# Substitutions in a minibinder against a RelE/ParE family toxin

The target was a type II toxin-antitoxin system RelE/ParE family toxin from Negativicutes.

Target sequence: MSSKFDIRFFQTASGRVPVQEYLDTLATTNKDSYITVLTYIKMLAKQGSMLGFPYVRKMQGNVWELRPKSERVLYCCIEGNTIYLLHAFSKKSNKTPAKELKTALQRYKQLIQG

Starting binder: MKEEKIKKIIEDFPKSPNAKIHGGYLRIFYGNHLFIYDITKNKFIVDPFEDDDPSFKKFVKKIKKVK

A model of the two together, with the target as the first chain:
Amino acid sequence: MSSKFDIRFFQTASGRVPVQEYLDTLATTNKDSYITVLTYIKMLAKQGSMLGFPYVRKMQGNVWELRPKSERVLYCCIEGNTIYLLHAFSKKSNKTPAKELKTALQRYKQLIQG
Amino acid sequence: MKEEKIKKIIEDFPKSPNAKIHGGYLRIFYGNHLFIYDITKNKFIVDPFEDDDPSFKKFVKKIKKVK
Repeated sequence: MSSKFDIRFFQTASGRVPVQEYLDTLATTNKDSYITVLTYIKMLAKQGSMLGFPYVRKMQGNVWELRPKSERVLYCCIEGNTIYLLHAFSKKSNKTPAKELKTALQRYKQLIQG
Repeated sequence: MKEEKIKKIIEDFPKSPNAKIHGGYLRIFYGNHLFIYDITKNKFIVDPFEDDDPSFKKFVKKIKKVK
């Protein structure tokens, strides 16, 4: 049985890959969190949003939140089995800041508008 | 030693994927796909989707053979 979901990074128009940059930084600044985020991405690739709370949570529209301990990865699922990792950040409070969600929503719109 | 062998395989790959080694994991970003390989356990934890690119298939085979 192969992975059920194709995991992709969102790329900006200029070619930047924000979630990859986040992972590069996390790998050097907090190894335990980095490994936890990779473990959660593994689970996401296998089960998608069927993981359920507290592993994932629906945010707004088609944007979801992966919840590896104190890290957050905002993602969407497109075409049934393709998951784009849109935006990632380290949690400072229990509530996702509006600016983080706004960023993910804007990137989602870019994906679906082509 | 495994990581050094893997680094050489990455350097030799003609389309130079965005591949990075951190904390015993190899992250590969290729063709918009993310793959993650556990170097210690010699297995992908986020598997490559099937790809028609013969050179990428050869690259994946080389990674899997490193002991």

All structures and outcomes here were predicted by computer, and none was tested experimentally.

## 1. Lys20His/Asp47Trp

Predicted affinity fell sharply with Lys20His/Asp47Trp. In the starting binder, Lys20 on the first strand formed a salt bridge with target Asp24, while the loop residue Asp47 grazed target Ser2 and Ser3. The variant could not be placed reliably. A bulky indole may have suited that small, polar patch poorly, but neither substitution was tested alone.

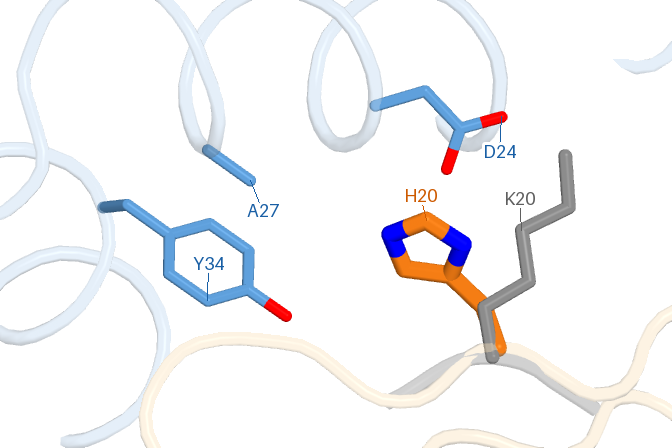
Lys20His laid onto the earlier pose near target Asp24, Ala27 and Tyr34, with the old side chain gray, the new one orange and target residues blue. Only one of the repeated predictions is pictured each time, with dashes for its possible hydrogen bonds; a bond that most other predictions lack is treated as absent in the text.

## 2. Ile45Gln/Phe49His

Ile45Gln/Phe49His was disfavored by the calculation. Binder Ile45 had rested against target Lys42, and binder Phe49 against target Phe5 and Asp6. Both replacements were more polar, which could have weakened this packing, though no dependable complex emerged to show it.

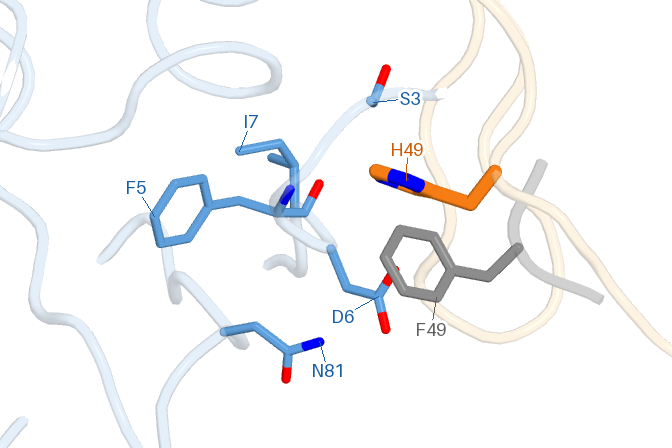
Phe49His near target Ser3, Phe5, Asp6 and Ile7.

## 3. Asn18Ala/Tyr25Arg

With Asn18Ala/Tyr25Arg, the design was much less likely to bind, by the model. Binder Asn18 had hydrogen-bonded to target Gln20, and binder Tyr25 had covered Ile35 and Leu38 on a target helix. The new binding mode was uncertain, but putting a charge against those aliphatic side chains was a plausible cost.

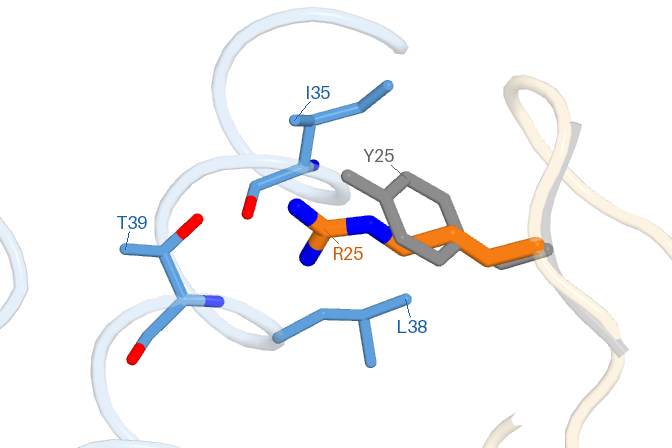
Tyr25Arg superimposed on the earlier pose, beside target Ile35, Leu38 and Thr39.

## 4. Leu34Phe/Ile36Val

Leu34Phe/Ile36Val was predicted to impair binding. Binder Leu34 had paired backbone to backbone with target Ile7, its side chain lying against Ile7 and Phe9 of that strand. The variant adopted a different pose, in which Phe34 met target Leu38, Ile41 and Lys42 instead, while Val36 kept the contact with target Leu38. Perhaps the larger ring did not fit where the strands paired.

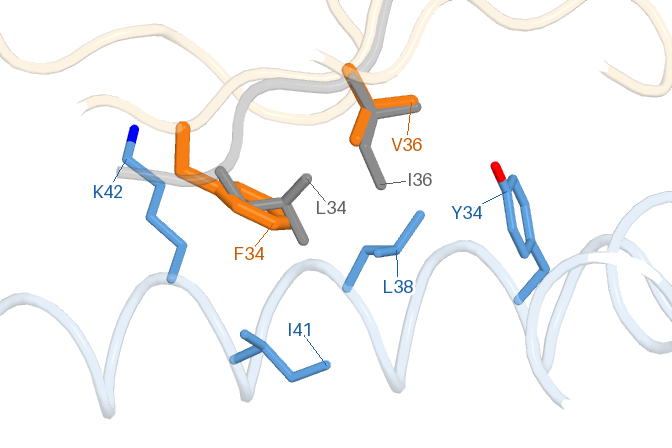
Leu34Phe/Ile36Val near target Tyr34, Leu38, Ile41 and Lys42, with the old binder laid onto the new pose.

## 5. Val46Ala/Phe49Tyr

Val46Ala/Phe49Tyr was computed to be unfavorable. Binder Val46 had nestled among target Ile7, Ile41, Lys42 and Ala45, and binder Phe49 had lain against target Phe5 and Asp6. Alanine would be expected to fill the valine's site less well, although the variant gave no trustworthy pose in which to check this.

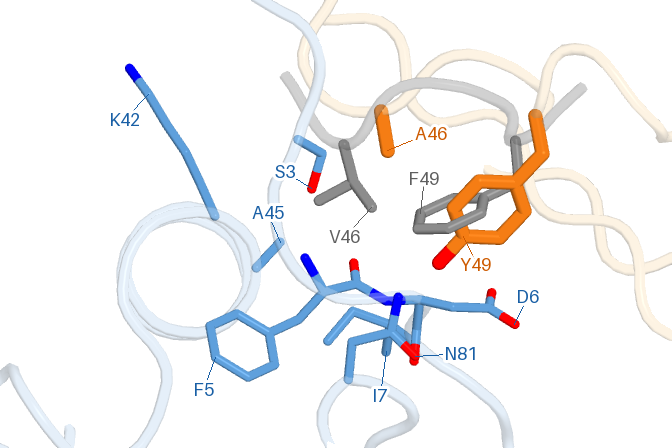
Val46Ala/Phe49Tyr overlaid on the earlier pose, near target Phe5, Asp6, Ile7, Lys42 and Ala45.

## 6. Tyr25Phe/Phe49Tyr

Tyr25Phe/Phe49Tyr lowered predicted affinity. Binder Phe25 still covered target Ile35 and Leu38 without the hydroxyl, whereas binder Tyr49 no longer held a stable contact with the target. The lost packing against target Phe5 and Asp6 was the visible difference, but a cost at binder position 25 could not be excluded.

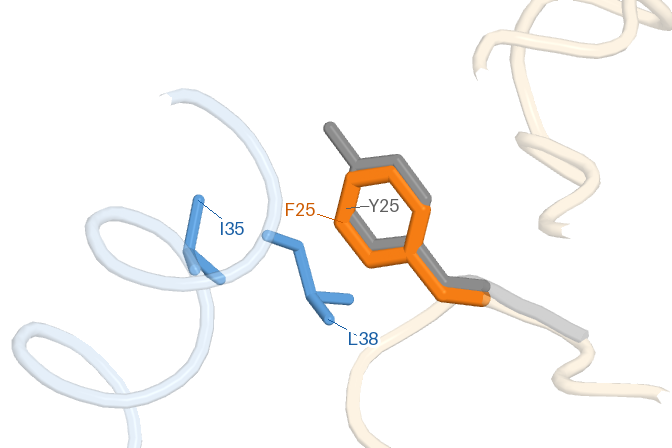
Tyr25Phe beside target Ile35 and Leu38.

## 7. Asn18Pro/Phe29Ile

Asn18Pro/Phe29Ile left predicted affinity about the same and was not kept. Proline gave up the hydrogen bond to target Gln20, suggesting that this bond was dispensable. Binder Phe29 had touched target Phe9, Gln11 and Val17, while the smaller Ile29 touched target Phe9 and Gln20. Binder Val46 also lost contact with target Ile7.

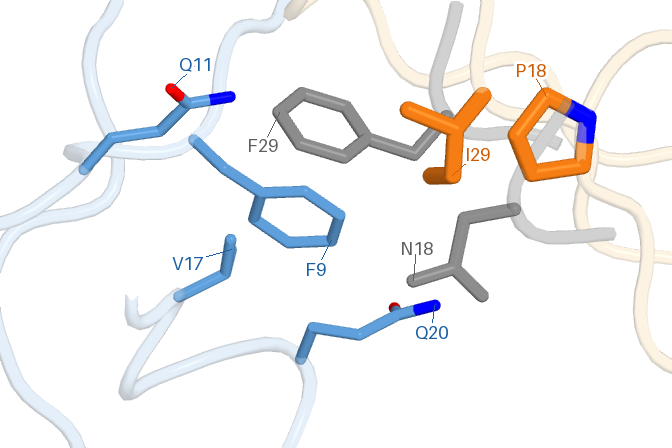
Asn18Pro/Phe29Ile with target Phe9, Gln11, Val17 and Gln20.

## 8. Arg27Thr/Asp51Val

The calculation disfavored Arg27Thr/Asp51Val. Binder Arg27 had lain against target Leu23, formed a salt bridge with target Asp24 and hydrogen-bonded to target Tyr34. The short threonine reached only target Leu38. Since binder position 51 made no lasting contact either way, losing the arginine was the likelier cause.

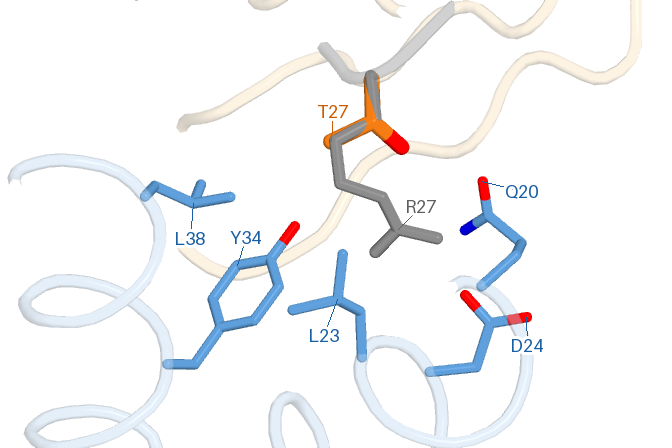
Arg27Thr among target Leu23, Asp24, Tyr34 and Leu38.

## 9. Arg27Lys/His33Phe

Arg27Lys/His33Phe was predicted to impair binding severely, and no reliable pose was found. Lysine kept the charge of binder Arg27 but lacked the broad guanidinium group suited to engaging target Asp24 and Tyr34 together. Phenylalanine could not replace the hydrogen bond from binder His33 to target Asp6. Either loss may have mattered.

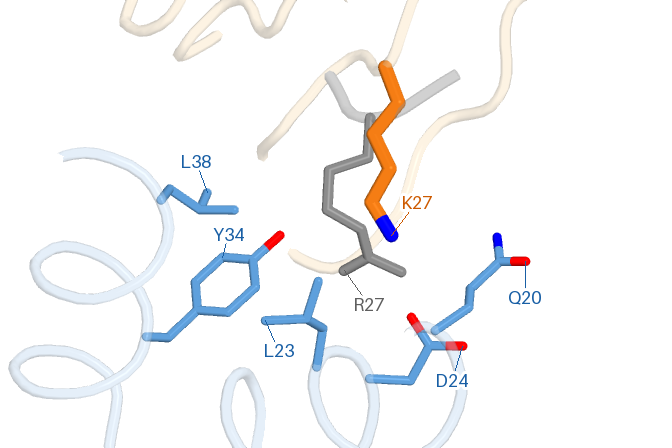
Arg27Lys near target Gln20, Leu23, Asp24 and Tyr34.

## 10. His33Arg

Predicted affinity rose greatly with His33Arg, and this variant replaced the starting design as the current lead. On the binder's third strand, histidine had touched and hydrogen-bonded to target Asp6. Arginine formed a salt bridge with that aspartate and packed against both it and target Arg8.

Because this substitution came alone, the gain belonged to it. Its positive charge probably complemented the carboxylate better than a mostly neutral histidine, while its length let it lie along the target strand.

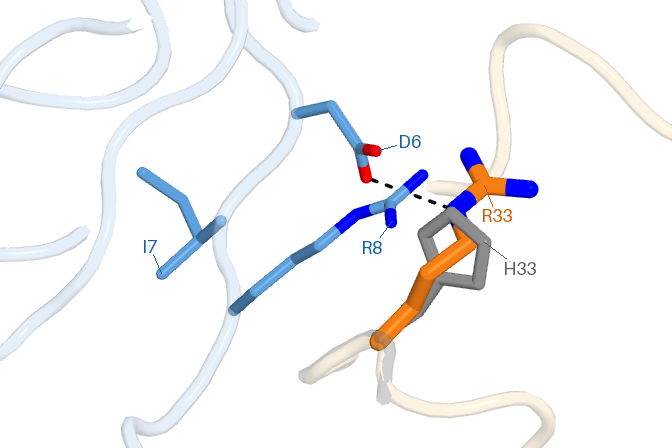
His33Arg beside target Asp6, Ile7 and Arg8.

## 11. Lys20Ala/Asp47Ile

Against the current lead, Lys20Ala/Asp47Ile was computed to be highly unfavorable. Alanine removed the salt bridge from binder position 20 to target Asp24. In the lead, binder Asp47 touched target Ser2 and hydrogen-bonded to target Ser3 through both side chain and backbone; isoleucine could bond only through its backbone.

Elsewhere, binder Arg27 stopped packing against target Tyr34, and binder Arg33 came close to the like charge of target Arg8. A nonpolar residue beside the serines may have been costly, though the pair did not isolate it.

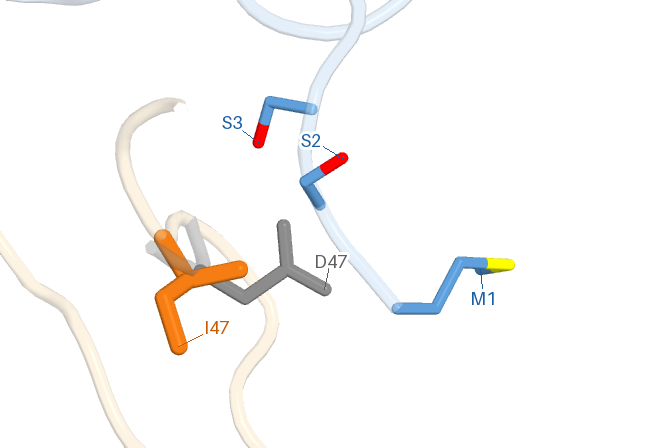
Asp47Ile next to target Met1, Ser2 and Ser3.

## 12. Asp47Glu

Asp47Glu made little difference to predicted binding, so the current lead stayed. The longer carboxylate hydrogen-bonded to target Ser2, and the backbone still bonded to target Ser3. Binder Arg27 and Arg33 lost their packing against target Tyr34 and Arg8, respectively, without evident penalty. The target's N-terminus seemed to accept a polar partner of either length.

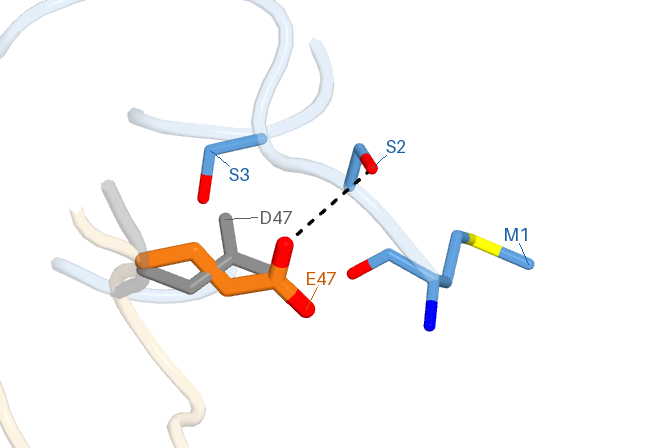
Asp47Glu next to target Met1, Ser2 and Ser3.

## 13. Arg33Lys/Phe49Tyr

By the model, Arg33Lys/Phe49Tyr was less likely to bind. Binder Lys33 kept the salt bridge to target Asp6 and the packing against target Arg8, but its charge sat near that arginine's. Binder Tyr49 touched only target Asp6, where phenylalanine had also reached target Ser3 and Phe5. Repulsion or reduced packing might have contributed, but the contacts did not settle which.

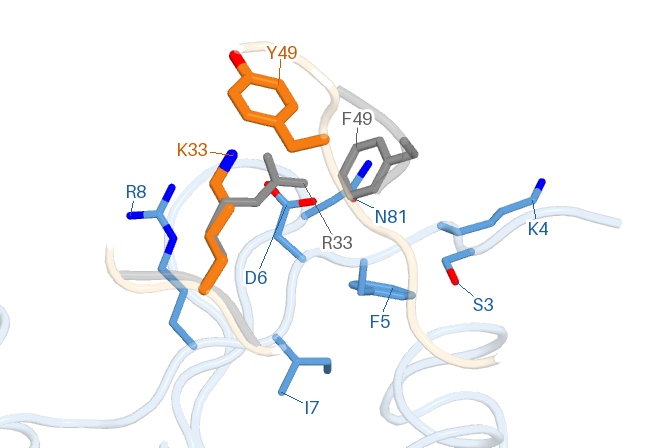
Arg33Lys/Phe49Tyr with target Ser3, Phe5, Asp6 and Arg8.

## 14. Arg27Thr/Asn32Thr

Arg27Thr/Asn32Thr brought a steep fall in predicted affinity. Binder Arg27 had engaged target Leu23, Asp24 and Tyr34, and binder Asn32 had hydrogen-bonded to target Gln11. The variant's placement was too uncertain to read. The result agreed with variant 8 in suggesting a need for arginine, though the loop substitution may have added to the loss.

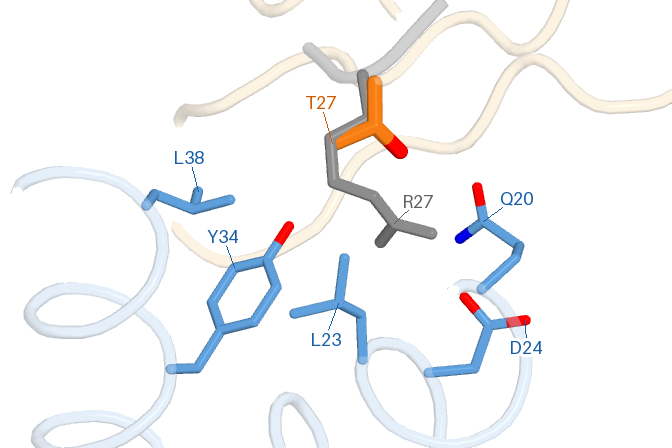
Arg27Thr near target Leu23, Asp24, Tyr34 and Leu38.

## 15. Arg33Lys/Leu34Phe

Arg33Lys/Leu34Phe was strongly disfavored by the calculation, with no convincing complex. The original binder residues had together held the target strand from Asp6 to Phe9 through a salt bridge, backbone pairing and side-chain packing. Each substitution had already appeared in a disfavored pair, and together they may have disrupted this junction.

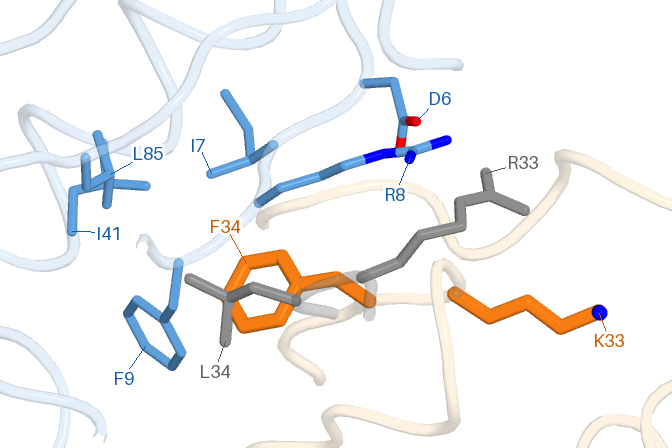
Arg33Lys/Leu34Phe placed on the earlier pose, by target Asp6, Ile7, Arg8 and Phe9.

## 16. His22Tyr/Gly23His

His22Tyr/Gly23His was predicted to improve binding and joined Arg33 in the current lead. Binder Tyr22 lay against target Ala27 and Tyr34, as histidine had. Binder Gly23 had only brushed target Lys31 and Ile35, whereas His23 packed against target Lys31 and Tyr34 and hydrogen-bonded to the backbone of target Ala27.

Binder Asp47 also gained a hydrogen bond to the backbone of target Ser2, while binder Arg33 drew near the charge of target Arg8. Giving the loop glycine a side chain seemed the likeliest source of the gain, but the tyrosine could have contributed.

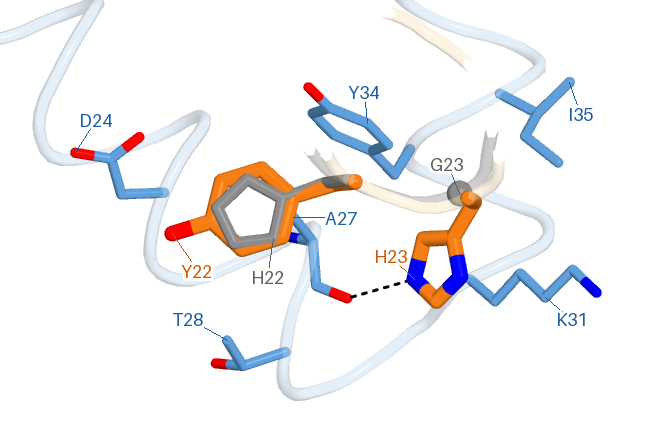
His22Tyr/Gly23His beside target Ala27, Lys31, Tyr34 and Ile35.

## 17. Lys20Ser/Asp47Asn

Lys20Ser/Asp47Asn was computed to be roughly neutral and was not carried forward. Binder Ser20 lost the salt bridge and scarcely reached target Asp24. Binder Asn47 kept a backbone hydrogen bond to target Ser3 and bonded to the backbone of target Ile7 instead of Ser2. Binder Tyr22 picked up target Thr28, and binder Val46 shifted from target Ala45 to Lys42.

Unless these changes compensated for it, the Lys20 salt bridge was not essential. That pointed toward the nonpolar residues at binder position 47 as the larger problem in variants 1 and 11.

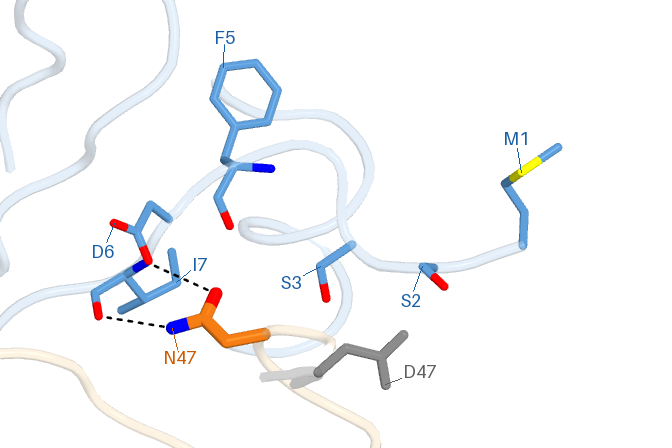
Asp47Asn near target Ser2, Ser3, Phe5 and Ile7.

## 18. Lys20Arg/Phe49Tyr

Predicted affinity held about level with Lys20Arg/Phe49Tyr, leaving the current lead in place. Binder Arg20 preserved the salt bridge to target Asp24, and binder Tyr49 added target Lys4 to the existing contact with target Asp6. Target Gln20 gained a hydrogen bond from binder Arg27 but lost contact with binder Phe29. Tyr49 thus appeared tolerable here, a reason not to blame it alone for earlier losses.

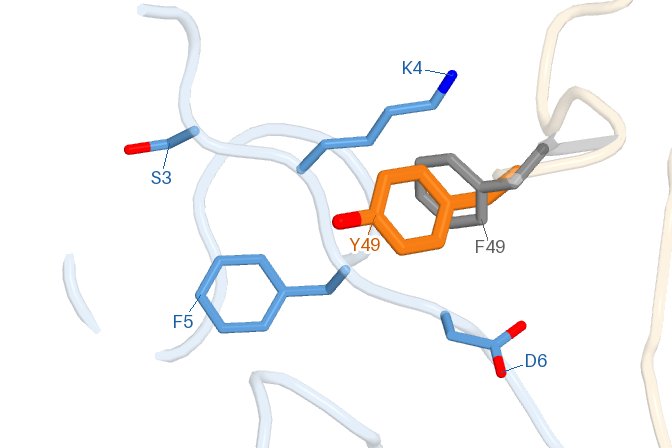
Phe49Tyr beside target Ser3, Lys4, Phe5 and Asp6.

## 19. Phe29Arg/Phe44Trp

The calculation favored Phe29Arg/Phe44Trp, which became the current lead. Binder Arg29 kept the ring's contacts with target Phe9, Val17 and Gln20, let go of target Gln11 and added a hydrogen bond to target Gln20. In the adjacent binder loop, the Gly31 backbone bonded to target Gln11, while Asn32 traded its bond to that residue for packing against it and target Arg8. Binder Lys20 lost its packing against target Asp24, and binder Asp47 its bond to the backbone of target Ser2.

Arginine plausibly supplied both a nonpolar stem and a polar tip. Binder position 44 had no persistent target contact before or after, but an indirect effect of tryptophan remained possible.

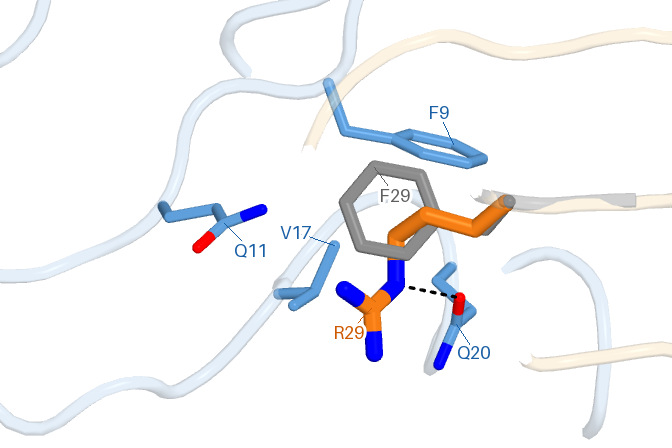
Phe29Arg among target Phe9, Gln11, Val17 and Gln20.

## The best design and what the predictions favored

The best design carried His22Tyr/Gly23His/Phe29Arg/His33Arg/Phe44Trp. Its predicted binding was far better than the starting binder's, and its interface was modelled with confidence.

Final binder: MKEEKIKKIIEDFPKSPNAKIYHGYLRIRYGNRLFIYDITKNKWIVDPFEDDDPSFKKFVKKIKKVK

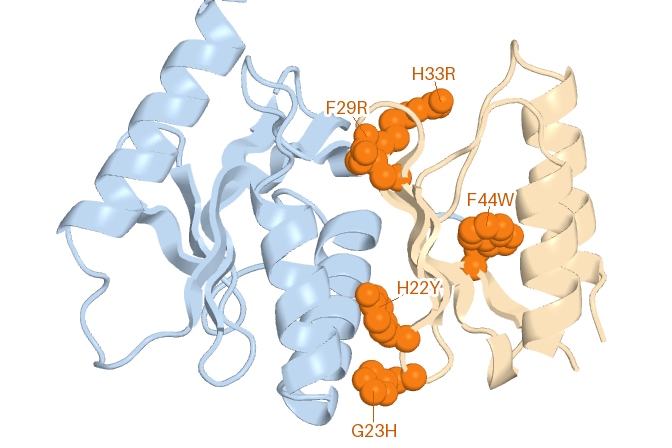
The whole final complex, with the target pale blue, the binder pale orange and side chains that differ from the start as orange spheres.

The predictions favored a binder that paired with the target's strand and covered the neighboring helices. Binder Leu34 supplied backbone pairing with target Ile7, and binder Asn32 with target Phe9. Between them, Arg33 gave the clearest gain, although in the final model it packed against target Asp6 and Arg8 without the earlier salt bridge. Binder Tyr25, Ile36, Ile45 and Val46 provided aromatic or aliphatic cover for the target helix from Ile35 to Ala45.

Around this core, the calculations preferred side chains that could both pack and hydrogen-bond: binder Arg27 at target Leu23, Asp24 and Tyr34, binder His23 (introduced with Tyr22) near target Ala27, and binder Arg29 (introduced with Trp44) at target Gln20. Binder position 47 accepted polar Asp, Glu or Asn, while positions 18 and 20 appeared more permissive.

The binder changes to avoid, all inferred from paired substitutions, were replacing Arg27 or Arg33, even with lysine, enlarging Leu34, shrinking Val46, putting a charge at 25 or a polar residue at 45, and placing a bulky nonpolar side chain at 47.